# Tuning a nanobody against a polymer-forming cytoskeletal protein

The target is a polymer-forming cytoskeletal protein from FCB group bacteria, or one domain of it: MKTDGNIYRHDITISENTIFQGLVMGSITVAPGVIFELRGSAAMDVVLREGSKLELYGQVGRDVVNRGGMIVHNEGEIKGQVVEDWK

The binder starts as this nanobody: EVQLVESGGGLVQPGGSLRLSCAASGFTEDYFFDGWFRQAPGQEREFVAAIVIDLGLKDYSDSAEGRFTISRDNAKNTVYLQMNSLKPEDTGVYFCARDGGPGGIFDMDVWGQGTQVTVSS

Predicted starting complex, target first:
């Protein structure tokens, strides 16, 4: 499982299983089937594609937008809402 | 619709300080960043600093780190850039900017008119 602590000044896509400890000044999209542990921050949305899994310990500045994934753990903070946006 | 107006630019000697202000008027439905950018003649506009509104997190360019501080006064809907230890290389037009609403894309949609900062002997 990859660990990433960088600061990104744009949207990113997480394409492999990742523990993220940094900051995204934008939104994070979690690719299909990817396991994503968010310990850092996304300033805007976290978008979950089909079969993805979110373990949330950090912060999401807007919504978690669920497009076929699953929130498997939530001890973090979502400033917005969990939005179901599939089918 | 939000409008941004910068102030506080001017002429200053190297090593000096300036405080830029960015007053926002109007309403943006969803926005997440206030930022400062600058542009010198003949150069592309470059990132200086940003603050994530609801999270309070700050990010700086390499050239600004340690010398500049972004801050926000929520009651006045105003963002500041405190610039210390100014160098001639900091000369340019400084713009404040804000992402403009829904869509979730990290692109600045709303820009001020700019304020001139000149660092010269």
């Amino acid at each position: 499982m990859k660990t990433d602590g960088n600061i990104y000044r744009h949207d990113i896509t997480i394409s492999e299983n990742t523990i993220f400890q940094g900051l995204v000044m934008g939104s994070i999209t979690v690719a299909p089937g990817v396991i994503f542990e968010l310990r850092g921050s996304a300033a805007m949305d976290v978008v979950l594609r089909e079969g993805s899994k979110l373990e949330l310990y950090g912060q999401v500045g807007r919504d978690v937008v669920n497009r076929g994934g699953m929130i498997v753990h939530n001890e973090g903070e979502i400033k917005g809402q969990v939005v179901e946006d599939w089918k | 619709e939000v409008q941004l107006v910068e102030s506080g630019g001017g002429l200053v000697q190297p090593g000096g300080s300036l405080r830029l202000s960015c007053a926002a008027s109007g309403f943006t439905e969803d926005y997440f960043f206030d930022g400062w950018f600058r542009q010198a003649p003949g150069q592309e506009r470059e990132f200086v600093a940003a603050i994530v509104i609801d999270l309070g997190l700050k990010d700086y360019s390499d050239s600004a780190e340690g010398r500049f501080t972004i801050s926000r006064d929520n009651a006045k809907n105003t963002v500041y850039l405190q610039m210390n230890s100014l160098k001639p290389e900091d000369t340019g037009v400084y713009f404040c900017a804000r992402d403009g609403g829904p869509g979730g894309i990290f692109d600045m949609d709303v820009w001020g008119q700019g304020t001139q900062v000149t660092v010269s002997s």

The site lies in target loops, where nonpolar L23, M25, A43 and M44 sit among positively charged R9, R62 and K79. Numbering is sequential along each chain, not by an antibody scheme. All structures and outcomes here are computed rather than measured. Each candidate is made from the baseline, the best design so far, and compared with it.

## CDR1 and CDR2

What does F32L in CDR1 do alongside L55D in CDR2? The candidate ranks far worse, with no reliable pose. In the baseline, F32 rests on target M44 and R62, and L55 on Q59, G61 and K79. Aspartate might seem to suit that lysine, but leucine's nonpolar surface may matter more.

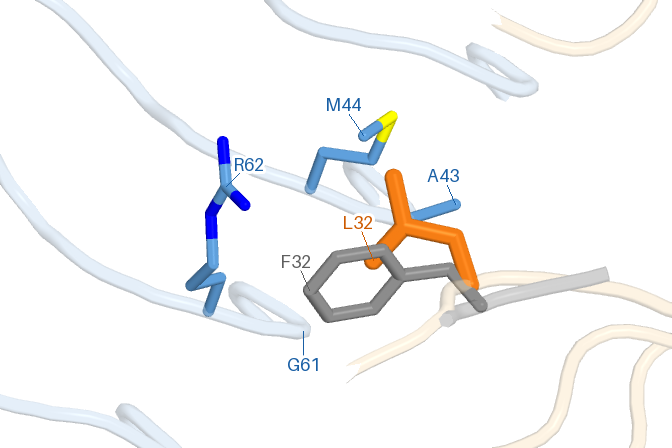
F32L near target A43, M44, G61 and R62, with the old side chain gray, the new orange and the target blue. These views use one predicted model apiece and draw its polar contacts as dashes; the text follows the consensus of the predictions, so the two can differ.

How about F32N with D54V in CDR2? This pair is predicted to bind more tightly and becomes the baseline. V54 settles against target G61 and K79, which aspartate only grazed. That nonpolar contact may outweigh position 32 losing target R62 and binder L57 loosening from L23.

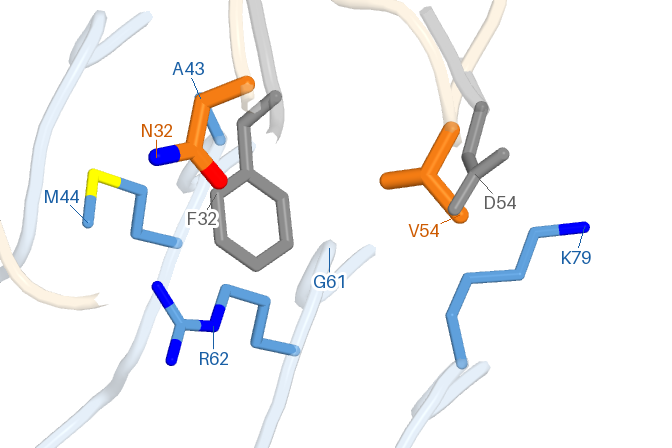
F32N and D54V beside target M44, G61, R62 and K79.

## CDR3 and the methionine patch

Does N32S help when paired with I105R in CDR3? No, the predicted effect is negative. Serine keeps the contact with target M44. Arginine, replacing an isoleucine with no steady partner, only brushes target D11, G26, S27 and M44, perhaps too little to repay confining a long, charged side chain.

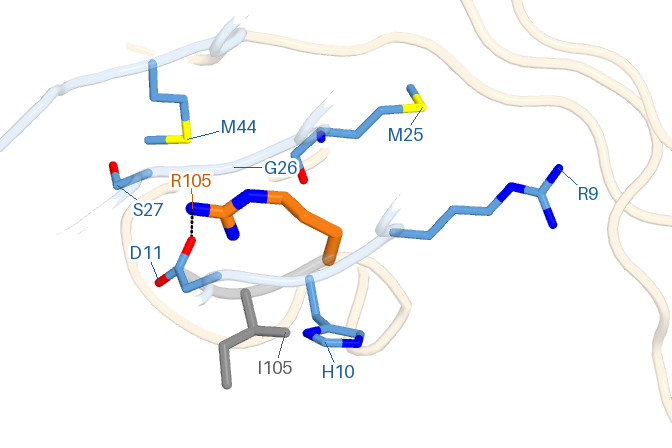
I105R near target D11, G26, S27 and M44.

What if CDR3 takes I105T and F106D? A large predicted loss follows, and the binder cannot be placed with confidence. F106 lay against target R9. An aromatic face may suit that arginine better than a short acid does, though the mutation is not tested alone.

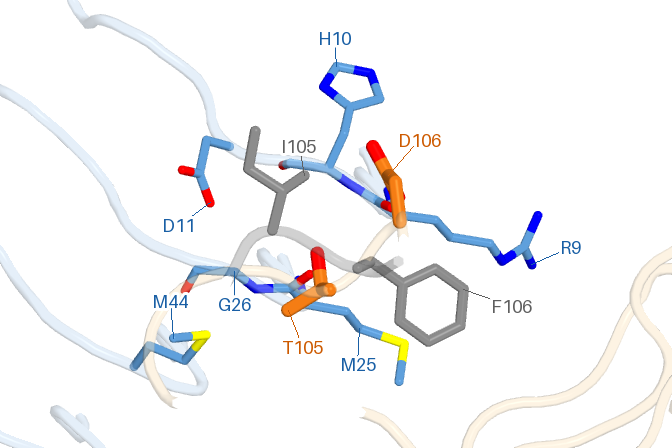
I105T and F106D near target R9, H10, D11 and M25.

How does N32G fare with A50V in CDR2? It comes out behind in the prediction. Valine reaches target M25 and contacts appear elsewhere, but glycine nearly lets go of M44. Binder F33 also leaves target A43 and M44, and V54 leaves G61, apparently a poor exchange.

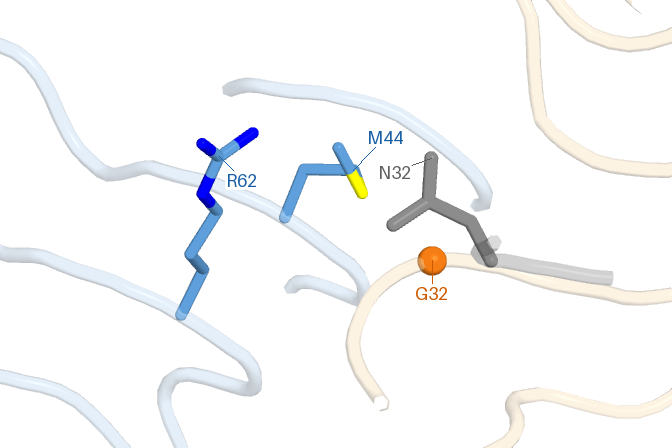
N32G beside target M44 and R62.

And D59E in CDR2 with I105Y? The candidate ranks worse. Glutamate keeps the salt bridge to target R9 and the contact with M25 while adding I7, and tyrosine meets target D11. These contacts do not explain the loss.

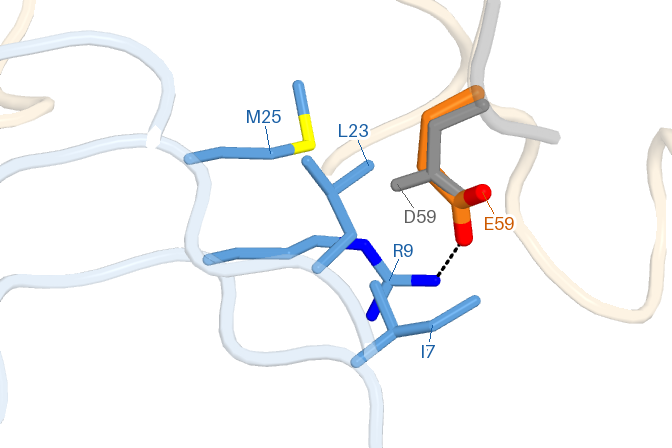
D59E among target I7, R9, L23 and M25.

## Along CDR2

What comes of the neighboring mutations L57I and K58P? They bring a predicted gain, and both are carried forward. I57 sits against target L23, which leucine only skimmed, and P58 now grazes it too. Isoleucine's branching may fit better, or proline may stiffen the backbone helpfully.

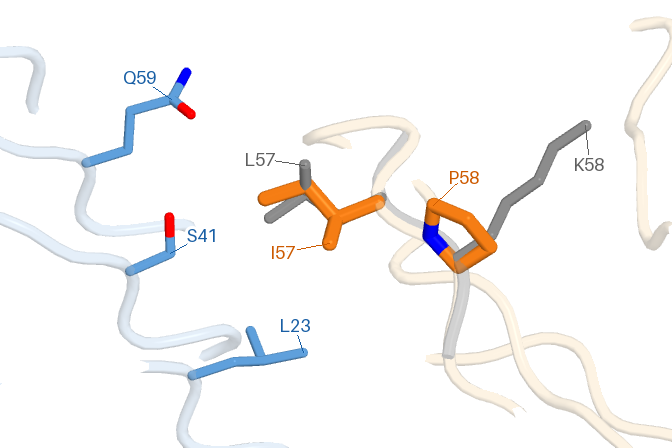
L57I and K58P near target L23, S41 and Q59.

Where do L55R and F106Y leave the design? Far behind in the prediction, without a dependable pose. Arginine would bring positive charge to where leucine met target Q59, G61 and K79, so repulsion from the lysine is plausible. Tyrosine's added hydroxyl near target R9 may also contribute.

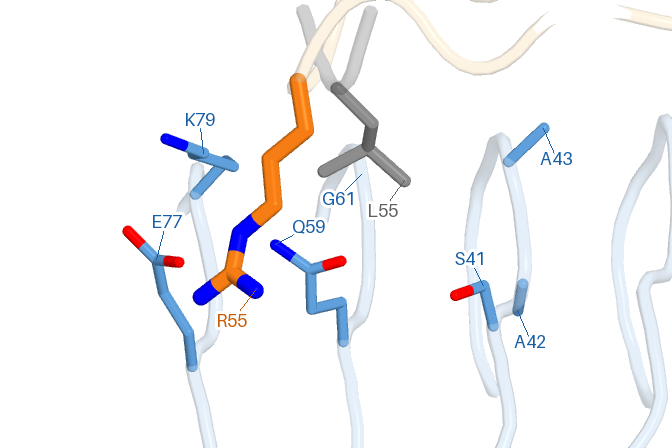
L55R near target Q59, G61, E77 and K79.

Suppose N32W accompanies L55S instead? Binding is predicted to be much weaker, and no convincing pose emerges. In this baseline, N32 touches target M44 and hydrogen-bonds to R62. Tryptophan may crowd that spot, while serine gives up most of leucine's packing surface.

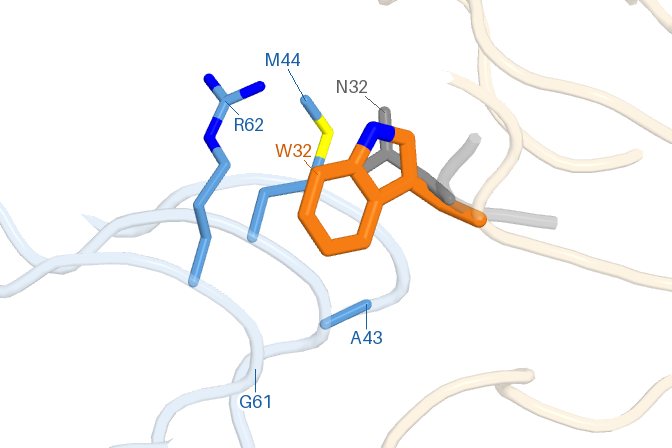
N32W near target A43, M44, G61 and R62.

## CDR1 at the methionine patch

What happens with D30G and F33V, both in CDR1? The predicted effect is strongly negative. G30 gains a backbone hydrogen bond to target R62, but where F33 spanned target M25, A43 and M44, valine reaches only M25. It seems too small to cover the patch.

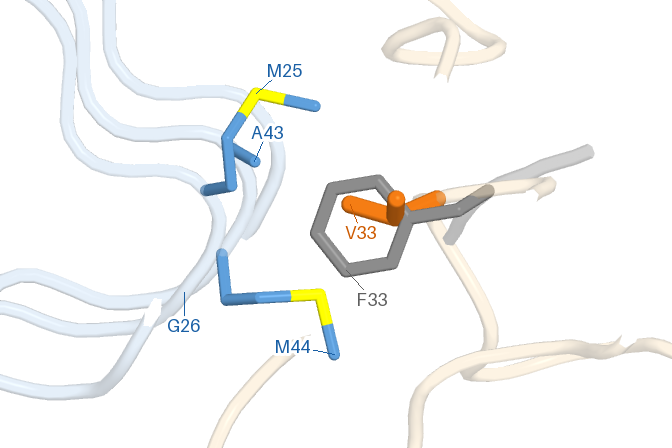
F33V beside target M25, G26, A43 and M44.

Does F33V fare differently with G101R in CDR3? No, this also ranks far worse. Valine again holds only target M25. R101 lies against target M44 and R62, but puts like charges close together. The shared mutation suggests that losing the ring is costly.

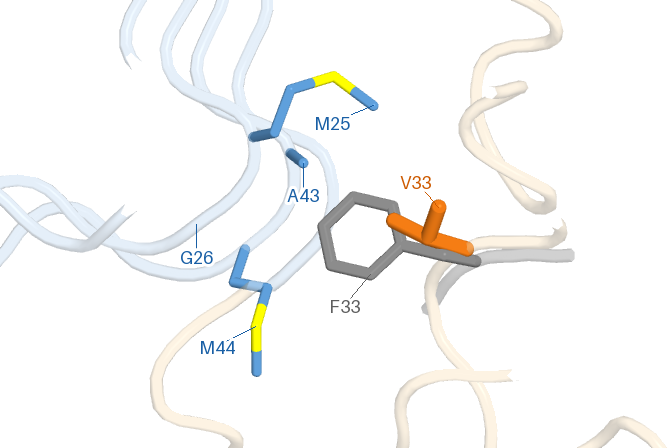
F33V facing target M25, G26, A43 and M44.

What about a larger ring, F33W, together with G101L? The predicted loss is large, and the pose is uncertain. Tryptophan may overfill phenylalanine's place, or leucine may not fit where glycine skirted target M44.

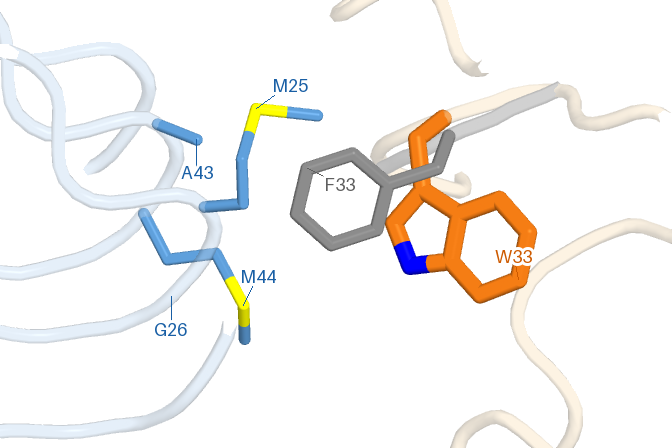
F33W near target M25, G26, A43 and M44.

## CDR3 and the surface from R9 to M44

How do G103S and I105T in CDR3 compare with the baseline? They come out ahead in the prediction and are kept. Neither new residue has a steady target contact, although G103 brushed M44 and, in the outgoing baseline, I105 leaned on R9 and M25. Binder F106 now reaches target M25, so a more polar loop may be making room for its ring.

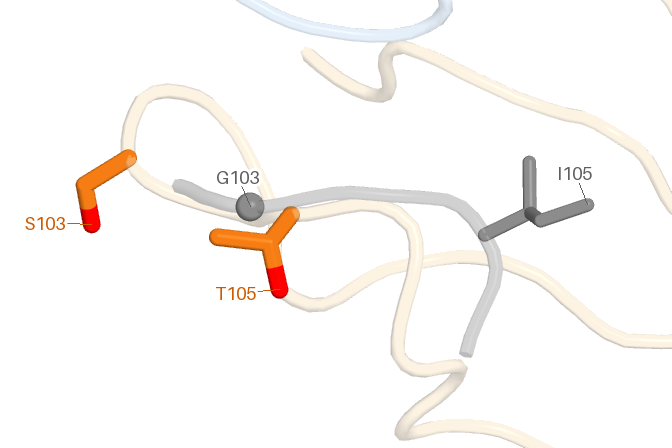
G103S and I105T, with no target residue close enough to draw.

What do G104S and F106Y do in the same loop? The candidate is predicted to bind more weakly. S104 gains a backbone hydrogen bond with target S27, and tyrosine keeps R9 and M25 while adding H10. The contacts offer no explanation, though losing glycine's flexibility or burying a hydroxyl could carry a cost.

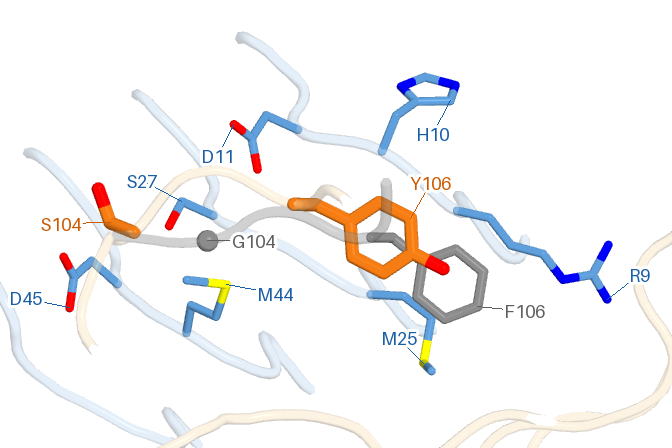
G104S and F106Y near target R9, H10, M25 and S27.

Is D59M with P102W in CDR3 a gain or a loss? It is a large predicted loss, leaving no trustworthy pose. Methionine cannot form aspartate's salt bridge to target R9, and tryptophan adds bulk where proline lightly touched M44 and R62. Either could be responsible.

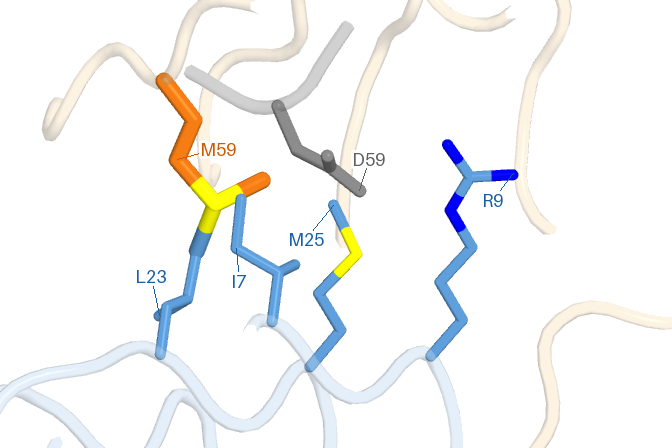
D59M near target I7, R9, L23 and M25.

What follows from N32V with V52L in CDR2? The design falls far behind in the prediction. V32 keeps target M44 but loses the hydrogen bond to R62. L52 still meets target M25 and A43, yet binder F33 slips from A43 and M44, and V54 from G61. The longer leucine may displace its neighbors.

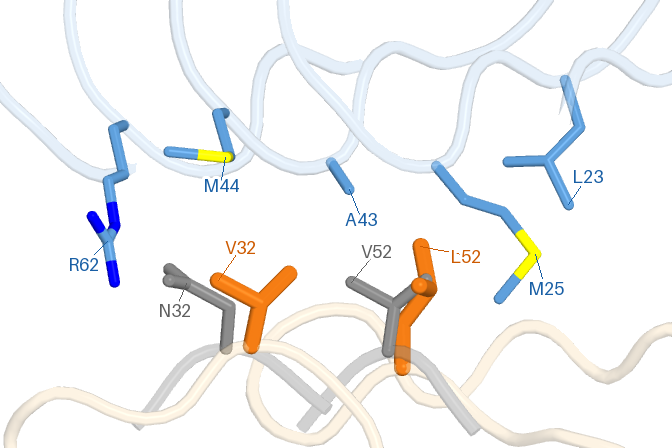
N32V and V52L beside target M25, A43, M44 and R62.

How does the interface respond to F33H and F106N? The candidate ranks far worse and has no reliable placement. Both phenylalanines lay on target M25, with F33 also covering A43 and M44, and F106 meeting R9. Smaller, polar replacements probably suit this largely nonpolar surface poorly.

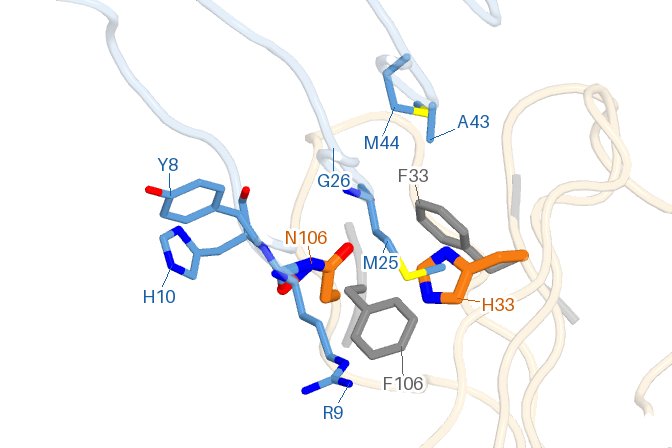
F33H and F106N near target R9, M25, A43 and M44.

## The whole interface

The best design carries F32N, D54V, L57I, K58P, G103S and I105T: EVQLVESGGGLVQPGGSLRLSCAASGFTEDYNFDGWFRQAPGQEREFVAAIVIVLGIPDYSDSAEGRFTISRDNAKNTVYLQMNSLKPEDTGVYFCARDGGPSGTFDMDVWGQGTQVTVSS

It ranks far better than the start, and its interface is predicted with confidence.

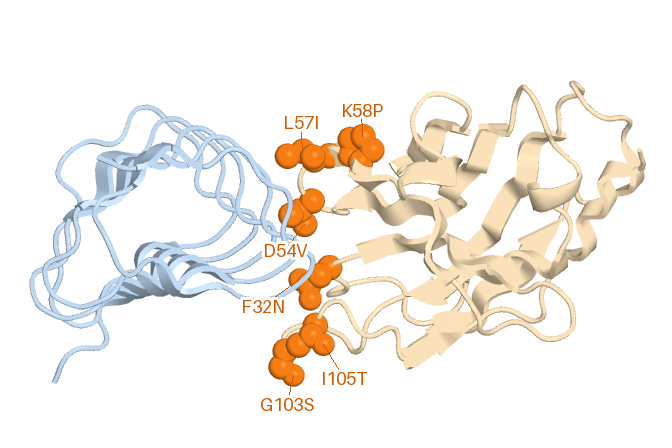
The final complex, with the target pale blue, the binder pale orange and side chains that differ from the start as orange spheres.

Because mutations came in pairs, preferences at single positions are inferences. The predictions favor phenylalanine at binder position 33, across target M25, A43 and M44, and at 106, against R9 and M25. Target R9 also takes a salt bridge from binder D59, packing from framework F47 and a backbone hydrogen bond from Y60.

In CDR2 they favor aliphatic side chains: V52 on target M25 and A43, V54 and L55 on G61 and K79, and I57, followed by P58, on L23. Asparagine suits position 32, touching target M44 and hydrogen-bonding to R62, while small polar residues serve at 103 and 105.

The predictions argue against replacing F33 or F106, making position 55 polar or charged, altering D59, and adding bulk at 50, 52, 101 or 102. Extra contacts alone do not promise a predicted gain, especially when F33 loses its hold on the methionine patch.